Fitting a minibinder to the sheet of a ketosteroid isomerase-related protein

The site on this ketosteroid isomerase-related protein from Haloferax larsenii posed a problem of mixed chemistry. Its strands displayed valine, isoleucine, leucine and phenylalanine right beside arginine, lysine and glutamate, so a binder had to cover a greasy surface without stranding charges away from water. All the structures and binding outcomes here came from computer prediction, and none was measured in an experiment.

Target sequence: MQQSDPNVTQQVTALRRRRILPIRTRTPAVHPDATYLARLYYTALDDHGYDTLQELLCPTFVHDREDMTLDGRDEFVSFMRDGRPQTETTHVIDQYIQSKHGDEIVVRGHLEDSSGDELFVFLDRFRAREGKLVELKTFTRTPN

Starting binder, 64 residues: MKKYKIKIVTDDPEFKDFLASLFSMFSDNVEVDGNKIYFEASEPDVEKLKSILKDFFPAFIEEE

The predicted pose of the binder on its target:
Amino acid sequence: MQQSDPNVTQQVTALRRRRILPIRTRTPAVHPDATYLARLYYTALDDHGYDTLQELLCPTFVHDREDMTLDGRDEFVSFMRDGRPQTETTHVIDQYIQSKHGDEIVVRGHLEDSSGDELFVFLDRFRAREGKLVELKTFTRTPN
Amino acid sequence: MKKYKIKIVTDDPEFKDFLASLFSMFSDNVEVDGNKIYFEASEPDVEKLKSILKDFFPAFIEEE
């Protein structure tokens, strides 16, 4: 507890503000970047390419959603094959931002049904390691 | 580069963790203090972030 010194006040502020370090600033890996992997991920879902989807994901892949978590590649792929309310879909990337070293991407997009009607807007954060997706965090909102 | 502050309206730890991660993608100086996140960014980057986040989270981005 640092309470009695002007420098202590500045140090206490620094201690209360946890510094979030940027994701590693090393040289780019030779593996596909997170943007490439995310685009292939959406294509695989829309094309029902579940073998491709399995190859994209590490065994411990986690999909974290607002209301549930799919823990592990096998659970995730099984859900995408058999558990989705609709599989005739198009994922459209509207905007994205990639990390400095290409190992993360945040995508804002929307999902269309087979008629081209918007089902929902999504915000996806992908994390990649060694050429595979390791984590996806998703938020969704209904249109309008 | 300017300094910005995001004030989170709710105390949702998933929202806070997500935003801190997002801003660390392009800023080396991201700090978290309670329900506030401080970062440095260009004005075009801040406008992109506002567009990406629109309607998802109850938060305000203000120039510090």

The binder met the sheet with two helices and the loop after the second. Each mutant was made from the running best and compared with it. Mutated residues below belong to the binder, and their contact partners to the target.

F56->M replaced a loop phenylalanine that lay against target V121, F122, L123, F139, T140 and R141. The mutation made predicted binding about the same, and it was not kept. Methionine touched only R108 and V121, but a long hydrophobic side chain was apparently an adequate substitute.

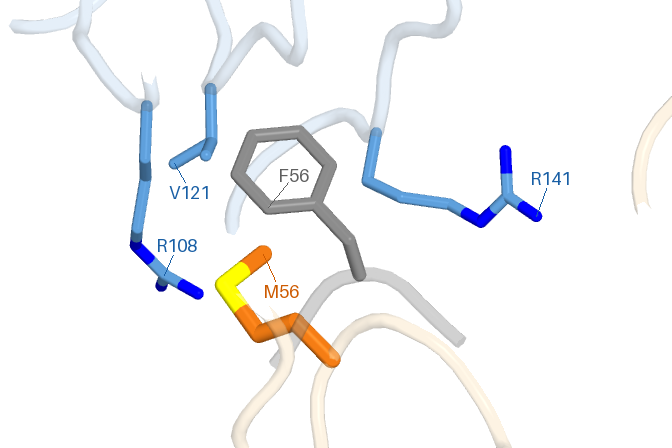
F56->M near target R108, V121 and R141, with the old binder overlaid on the new pose, the old side chain gray, the new one orange and target residues blue. The close-ups each come from a single predicted structure, whose polar contacts are dashed; the description keeps to bonds found in a majority of the models.

P58->E changed a loop proline that had no stable partner. The mutant's predicted affinity was higher than that of the starting design, so it became the running best. The glutamate formed a salt bridge with target R141, and pairing that charge probably accounted for the gain.

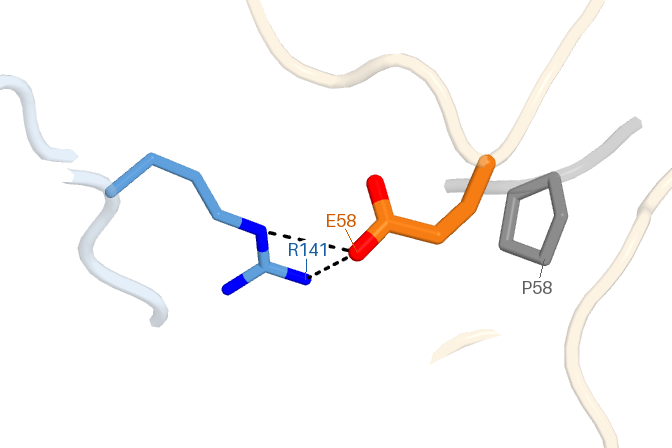
P58->E with target R141.

M25->K altered a first-helix methionine resting on target I97, E104 and V106. According to the prediction, it made the binder worse at holding the target. Lysine reached S99 and formed a salt bridge with E104 but left I97 and V106, suggesting that the ion pair did not repay the lost hydrophobic contact.

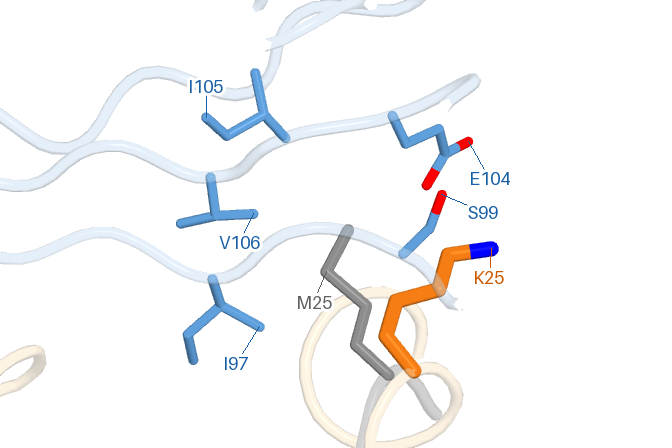
M25->K among target I97, S99, E104, I105 and V106.

S21->W and M25->W together replaced that methionine and a serine hydrogen-bonded to target R125. The pair made modelled binding weaker. W21 lay on E104, V106 and R125, while W25 spread over I97 to S99 and E104 to V106. The serine's hydrogen bond was gone and binder L22 lost target V106, so the large rings may have disturbed the helix's fit.

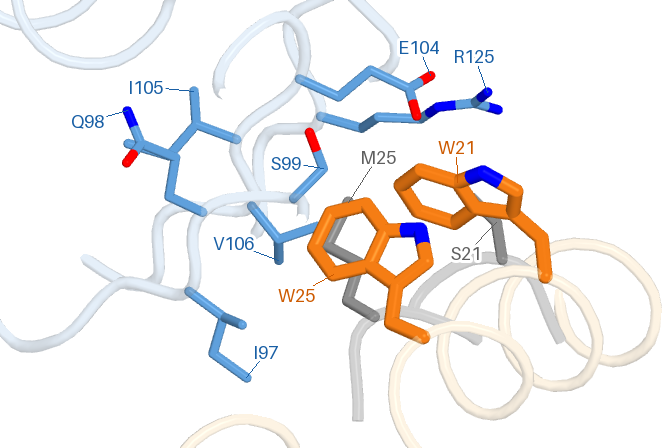
S21->W and M25->W with target I97 to S99, E104 to V106, and R125.

L53->K and F56->L combined a change to a second-helix leucine, which grazed target R108 and L123, with removal of the loop ring lying on V121 and its neighbours. Computed affinity was far lower than that of the running best. The mutant could not be placed reliably on the target, which left no contacts to interpret and no way to divide the blame.

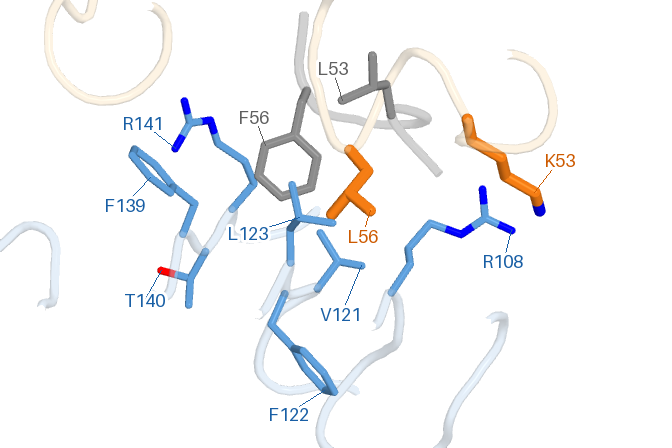
L53->K and F56->L with target R108, V121 to L123, and F139 to R141.

L53->Y and F57->L changed the same leucine and a loop phenylalanine that only brushed target N144. The prediction had this binder holding the target far less well. Tyrosine still grazed R108 and L123, and L57 had no lasting contact. Such small interface changes did not explain the drop, though either original residue might have supported the binder's own fold.

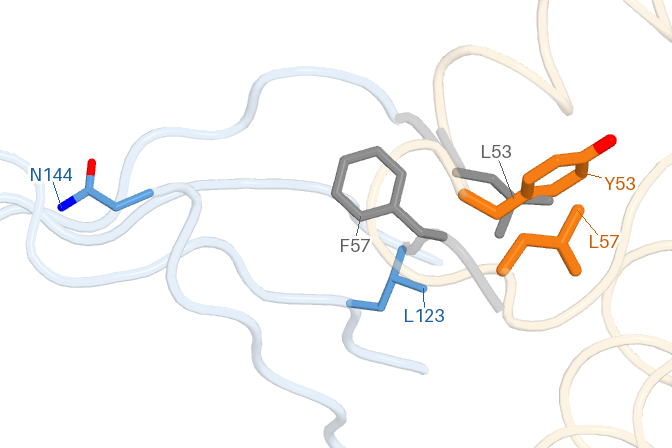
L53->Y and F57->L with target L123 and N144.

K48->G removed a second-helix lysine that leaned on target Q95 and hydrogen-bonded to the Y96 backbone. It made predicted binding weaker. Glycine made a backbone hydrogen bond to Q95, but the side-chain contacts were gone, and its flexibility may also have loosened the helix.

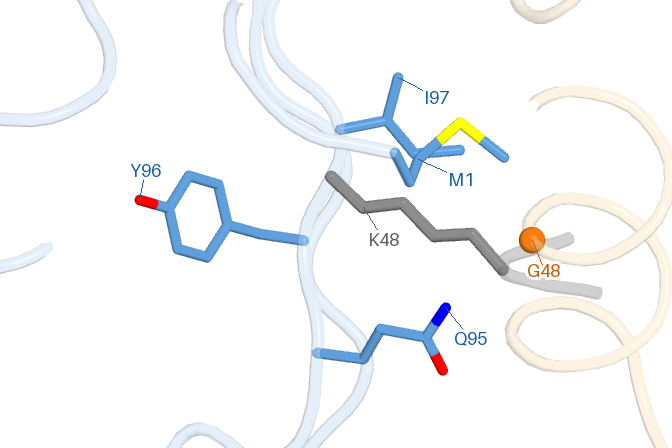
K48->G near target M1, Q95, Y96 and I97.

D55->Y replaced a loop aspartate that formed a salt bridge with target R108. Compared with the running best, this mutant had lower modelled affinity. Tyrosine settled against P143 instead, which was probably a poor exchange for the charge pair.

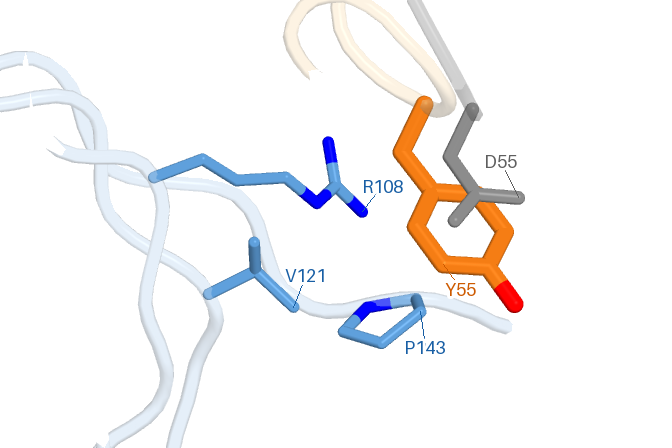
D55->Y with target R108, V121 and P143, the old binder overlaid on the new pose.

F15->L and S51->D changed a first-helix phenylalanine touching target F139 and a second-helix serine at the fringe of Q95 and R108. According to the prediction, the binder now held the target better, and both mutations joined P58->E in the running best. L15 had no steady partner, D51 made a backbone hydrogen bond to R108, and binder F56 and F57 gained contact with target R108 and F139, respectively. An acid near the arginine or a resettled loop could have helped, but neither mutation was tested alone.

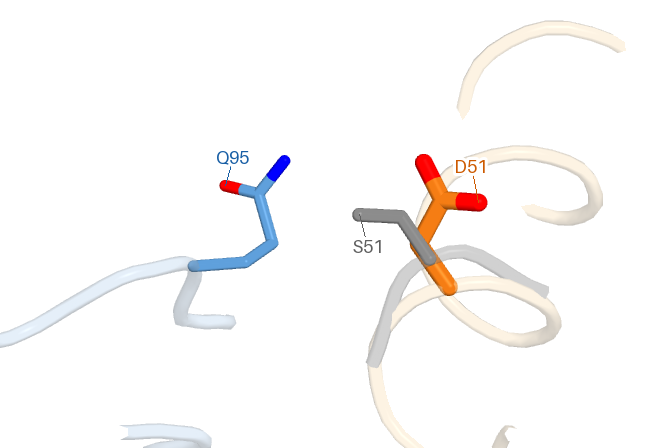
S51->D with target Q95.

D28->A removed a loop aspartate paired with target K100. It made essentially no difference to computed binding, and the aspartate stayed. Alanine had no regular contact, so the salt bridge seemed to be worth little, as is common for ion pairs exposed to water.

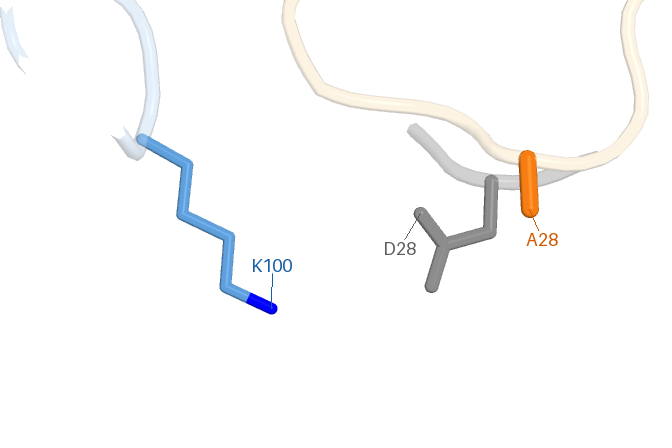
D28->A with target K100.

F18->V shrank a first-helix residue that sat against target L123, R125, K137 and F139. The mutant's expected affinity was far below that of the running best. Valine kept the other partners but no longer reached L123, which suggested that the ring's size was needed to cover this hydrophobic patch.

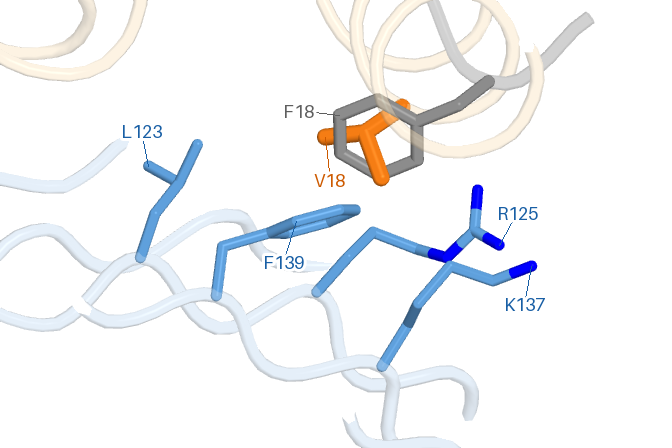
F18->V among target L123, R125, K137 and F139.

I52->F enlarged a second-helix residue that nestled against target Q95, Y96, I97 and R108 and made a backbone hydrogen bond to R108. In the prediction, it left the binder much worse at holding the target. Phenylalanine kept all of these and added V106, V107 and L123. Touching more did not mean fitting better, perhaps because the ring crowded its neighbours: binder M25 lost target I105, and binder K48 lost target Q95.

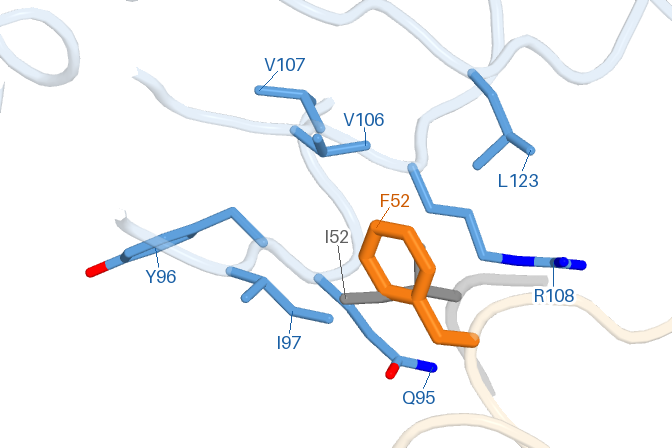
I52->F with target Q95 to I97, V106 to R108, and L123.

S24->E, at a first-helix position without a stable partner, came together with I52->F at the contact with target Q95 to I97 and R108. The pair made predicted binding far weaker. E24 found no partner either, and F52 made the same contacts as before. The phenylalanine alone had been enough for a large loss.

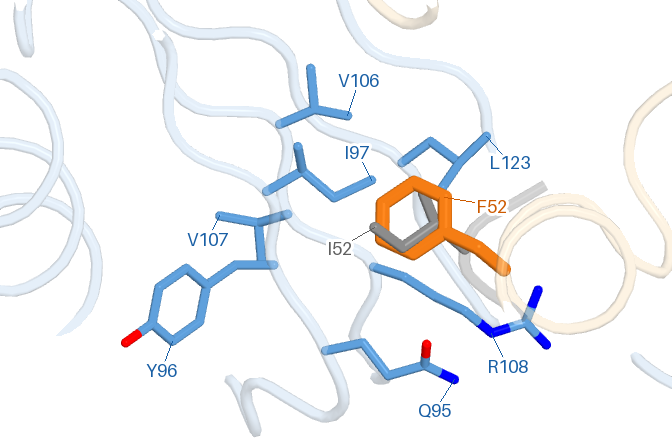
I52->F in the mutant also carrying S24->E, with target Q95 to I97, V106 to R108, and L123.

F56->T replaced the loop ring, which by then touched target R108 as well as V121 to L123 and F139 to R141. Modelled affinity came out far lower than for the running best. Threonine hydrogen-bonded to R108 and touched V121 and R141, while binder D51 and K54 lost their backbone bonds to R108. Given that methionine had been tolerated earlier, threonine was probably too short or too polar.

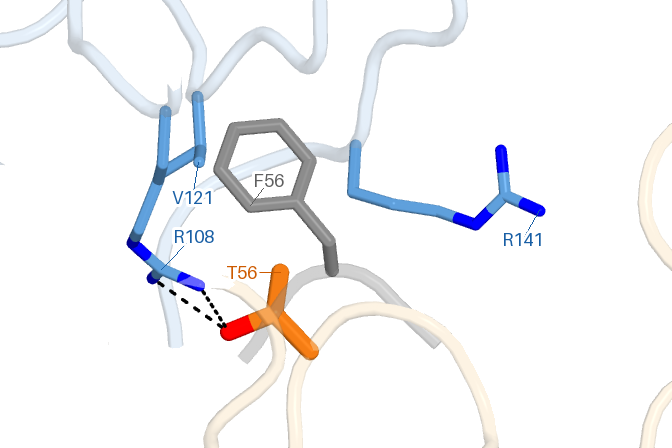
F56->T with target R108, V121 and R141, the old binder overlaid on the new pose.

D12->L changed a loop aspartate with no consistent target contact. According to the prediction, it made the binder worse at holding the target. Leucine had no partner either, and although binder F18 lost target K137 and binder M25 lost target I105, the contacts offered no clear cause.

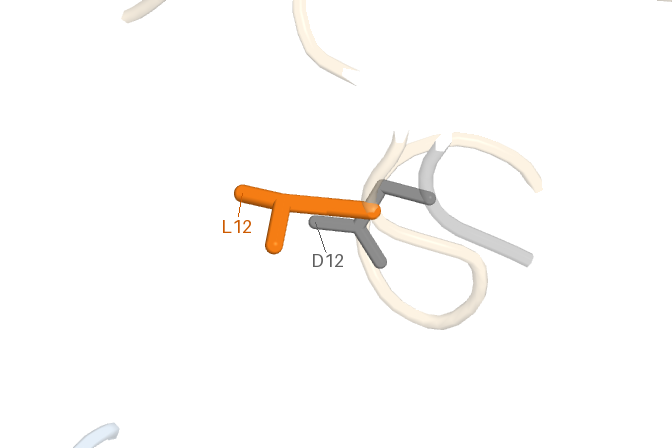
D12->L, with no target residue near enough to draw.

F18->V and I52->F together shrank the residue over target L123 and F139 and enlarged the one over I97. They made computed binding far weaker, as each had separately. V18 again missed L123, and although F52 reached it, bulk on one helix evidently did not replace bulk taken from the other.

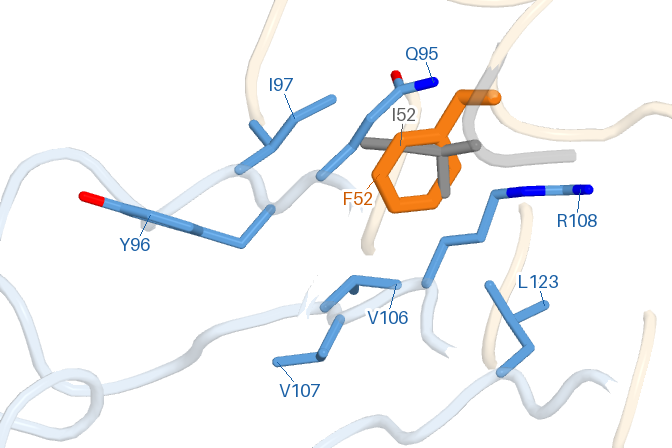
I52->F in the mutant also carrying F18->V, with target Q95 to I97, V106 to R108, and L123.

I6->S and S24->E altered a first-strand isoleucine and a first-helix serine, neither in steady contact with the target. Predicted affinity was lower than that of the running best. The new residues had no partners to explain this, although losing the isoleucine could have weakened the binder's core.

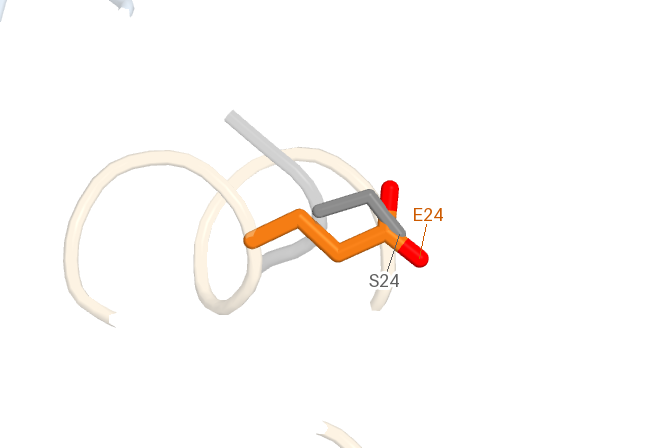
S24->E, with no target residue near enough to draw.

T10->P, in a loop with no lasting target contact, was paired with I52->F at the position against target Q95 to I97 and R108. The binder was predicted to hold the target far less well. P10 made no stable contact, the pose shifted, and F52 touched only V106 and L123. The ring was again a plausible cause, and the proline's share remained unknown.

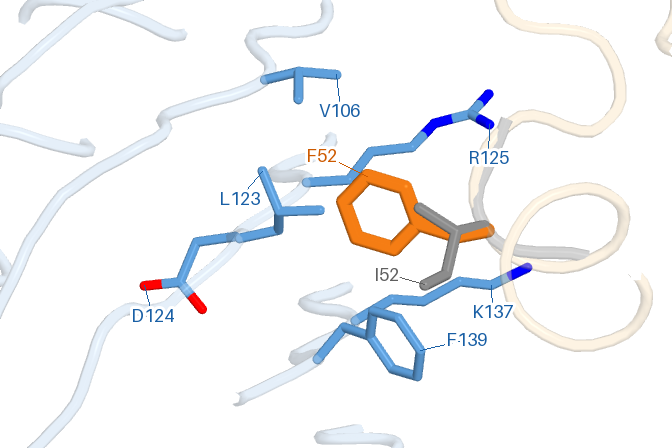
I52->F with target V106, L123 to R125, K137 and F139, the old binder overlaid on the new pose.

The best design overall carried F15->L, S51->D and P58->E. It was predicted to bind far better than the start, and its interface was modelled with confidence.

Final binder: MKKYKIKIVTDDPELKDFLASLFSMFSDNVEVDGNKIYFEASEPDVEKLKDILKDFFEAFIEEE

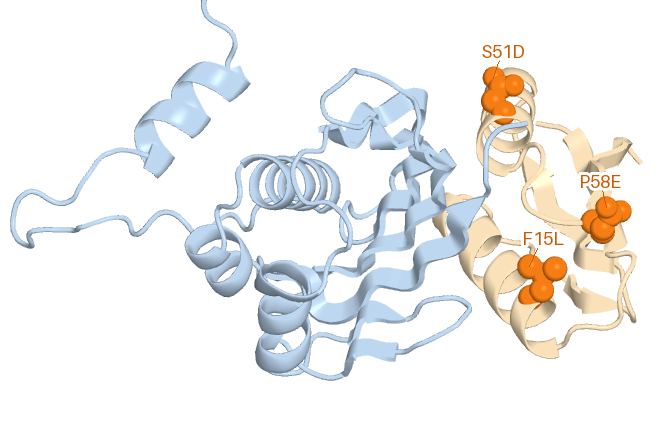
The final complex, with the target pale blue, the binder pale orange and the side chains that differ from the start as orange spheres.

For this target, the predictions favored hydrophobic side chains of well-matched size. Binder position 18 did best with a large ring over target L123 and F139, position 52 with isoleucine against I97, and position 25 with methionine beside V106. Position 56 took phenylalanine or, in the starting design, methionine near V121. Binder L22 and F26 completed this surface but were never varied.

Around that centre, the predictions favored lysine at binder position 48 and acids near target R108 and R141, meaning binder E58, D55 and possibly D51, although the E58 and D55 salt bridges were not among the final design's steady contacts. They argued against valine at 18, threonine at 56, phenylalanine at 52, lysine at 25 and paired tryptophans at 21 and 25, and they suggested caution with L53 and with residues away from the interface.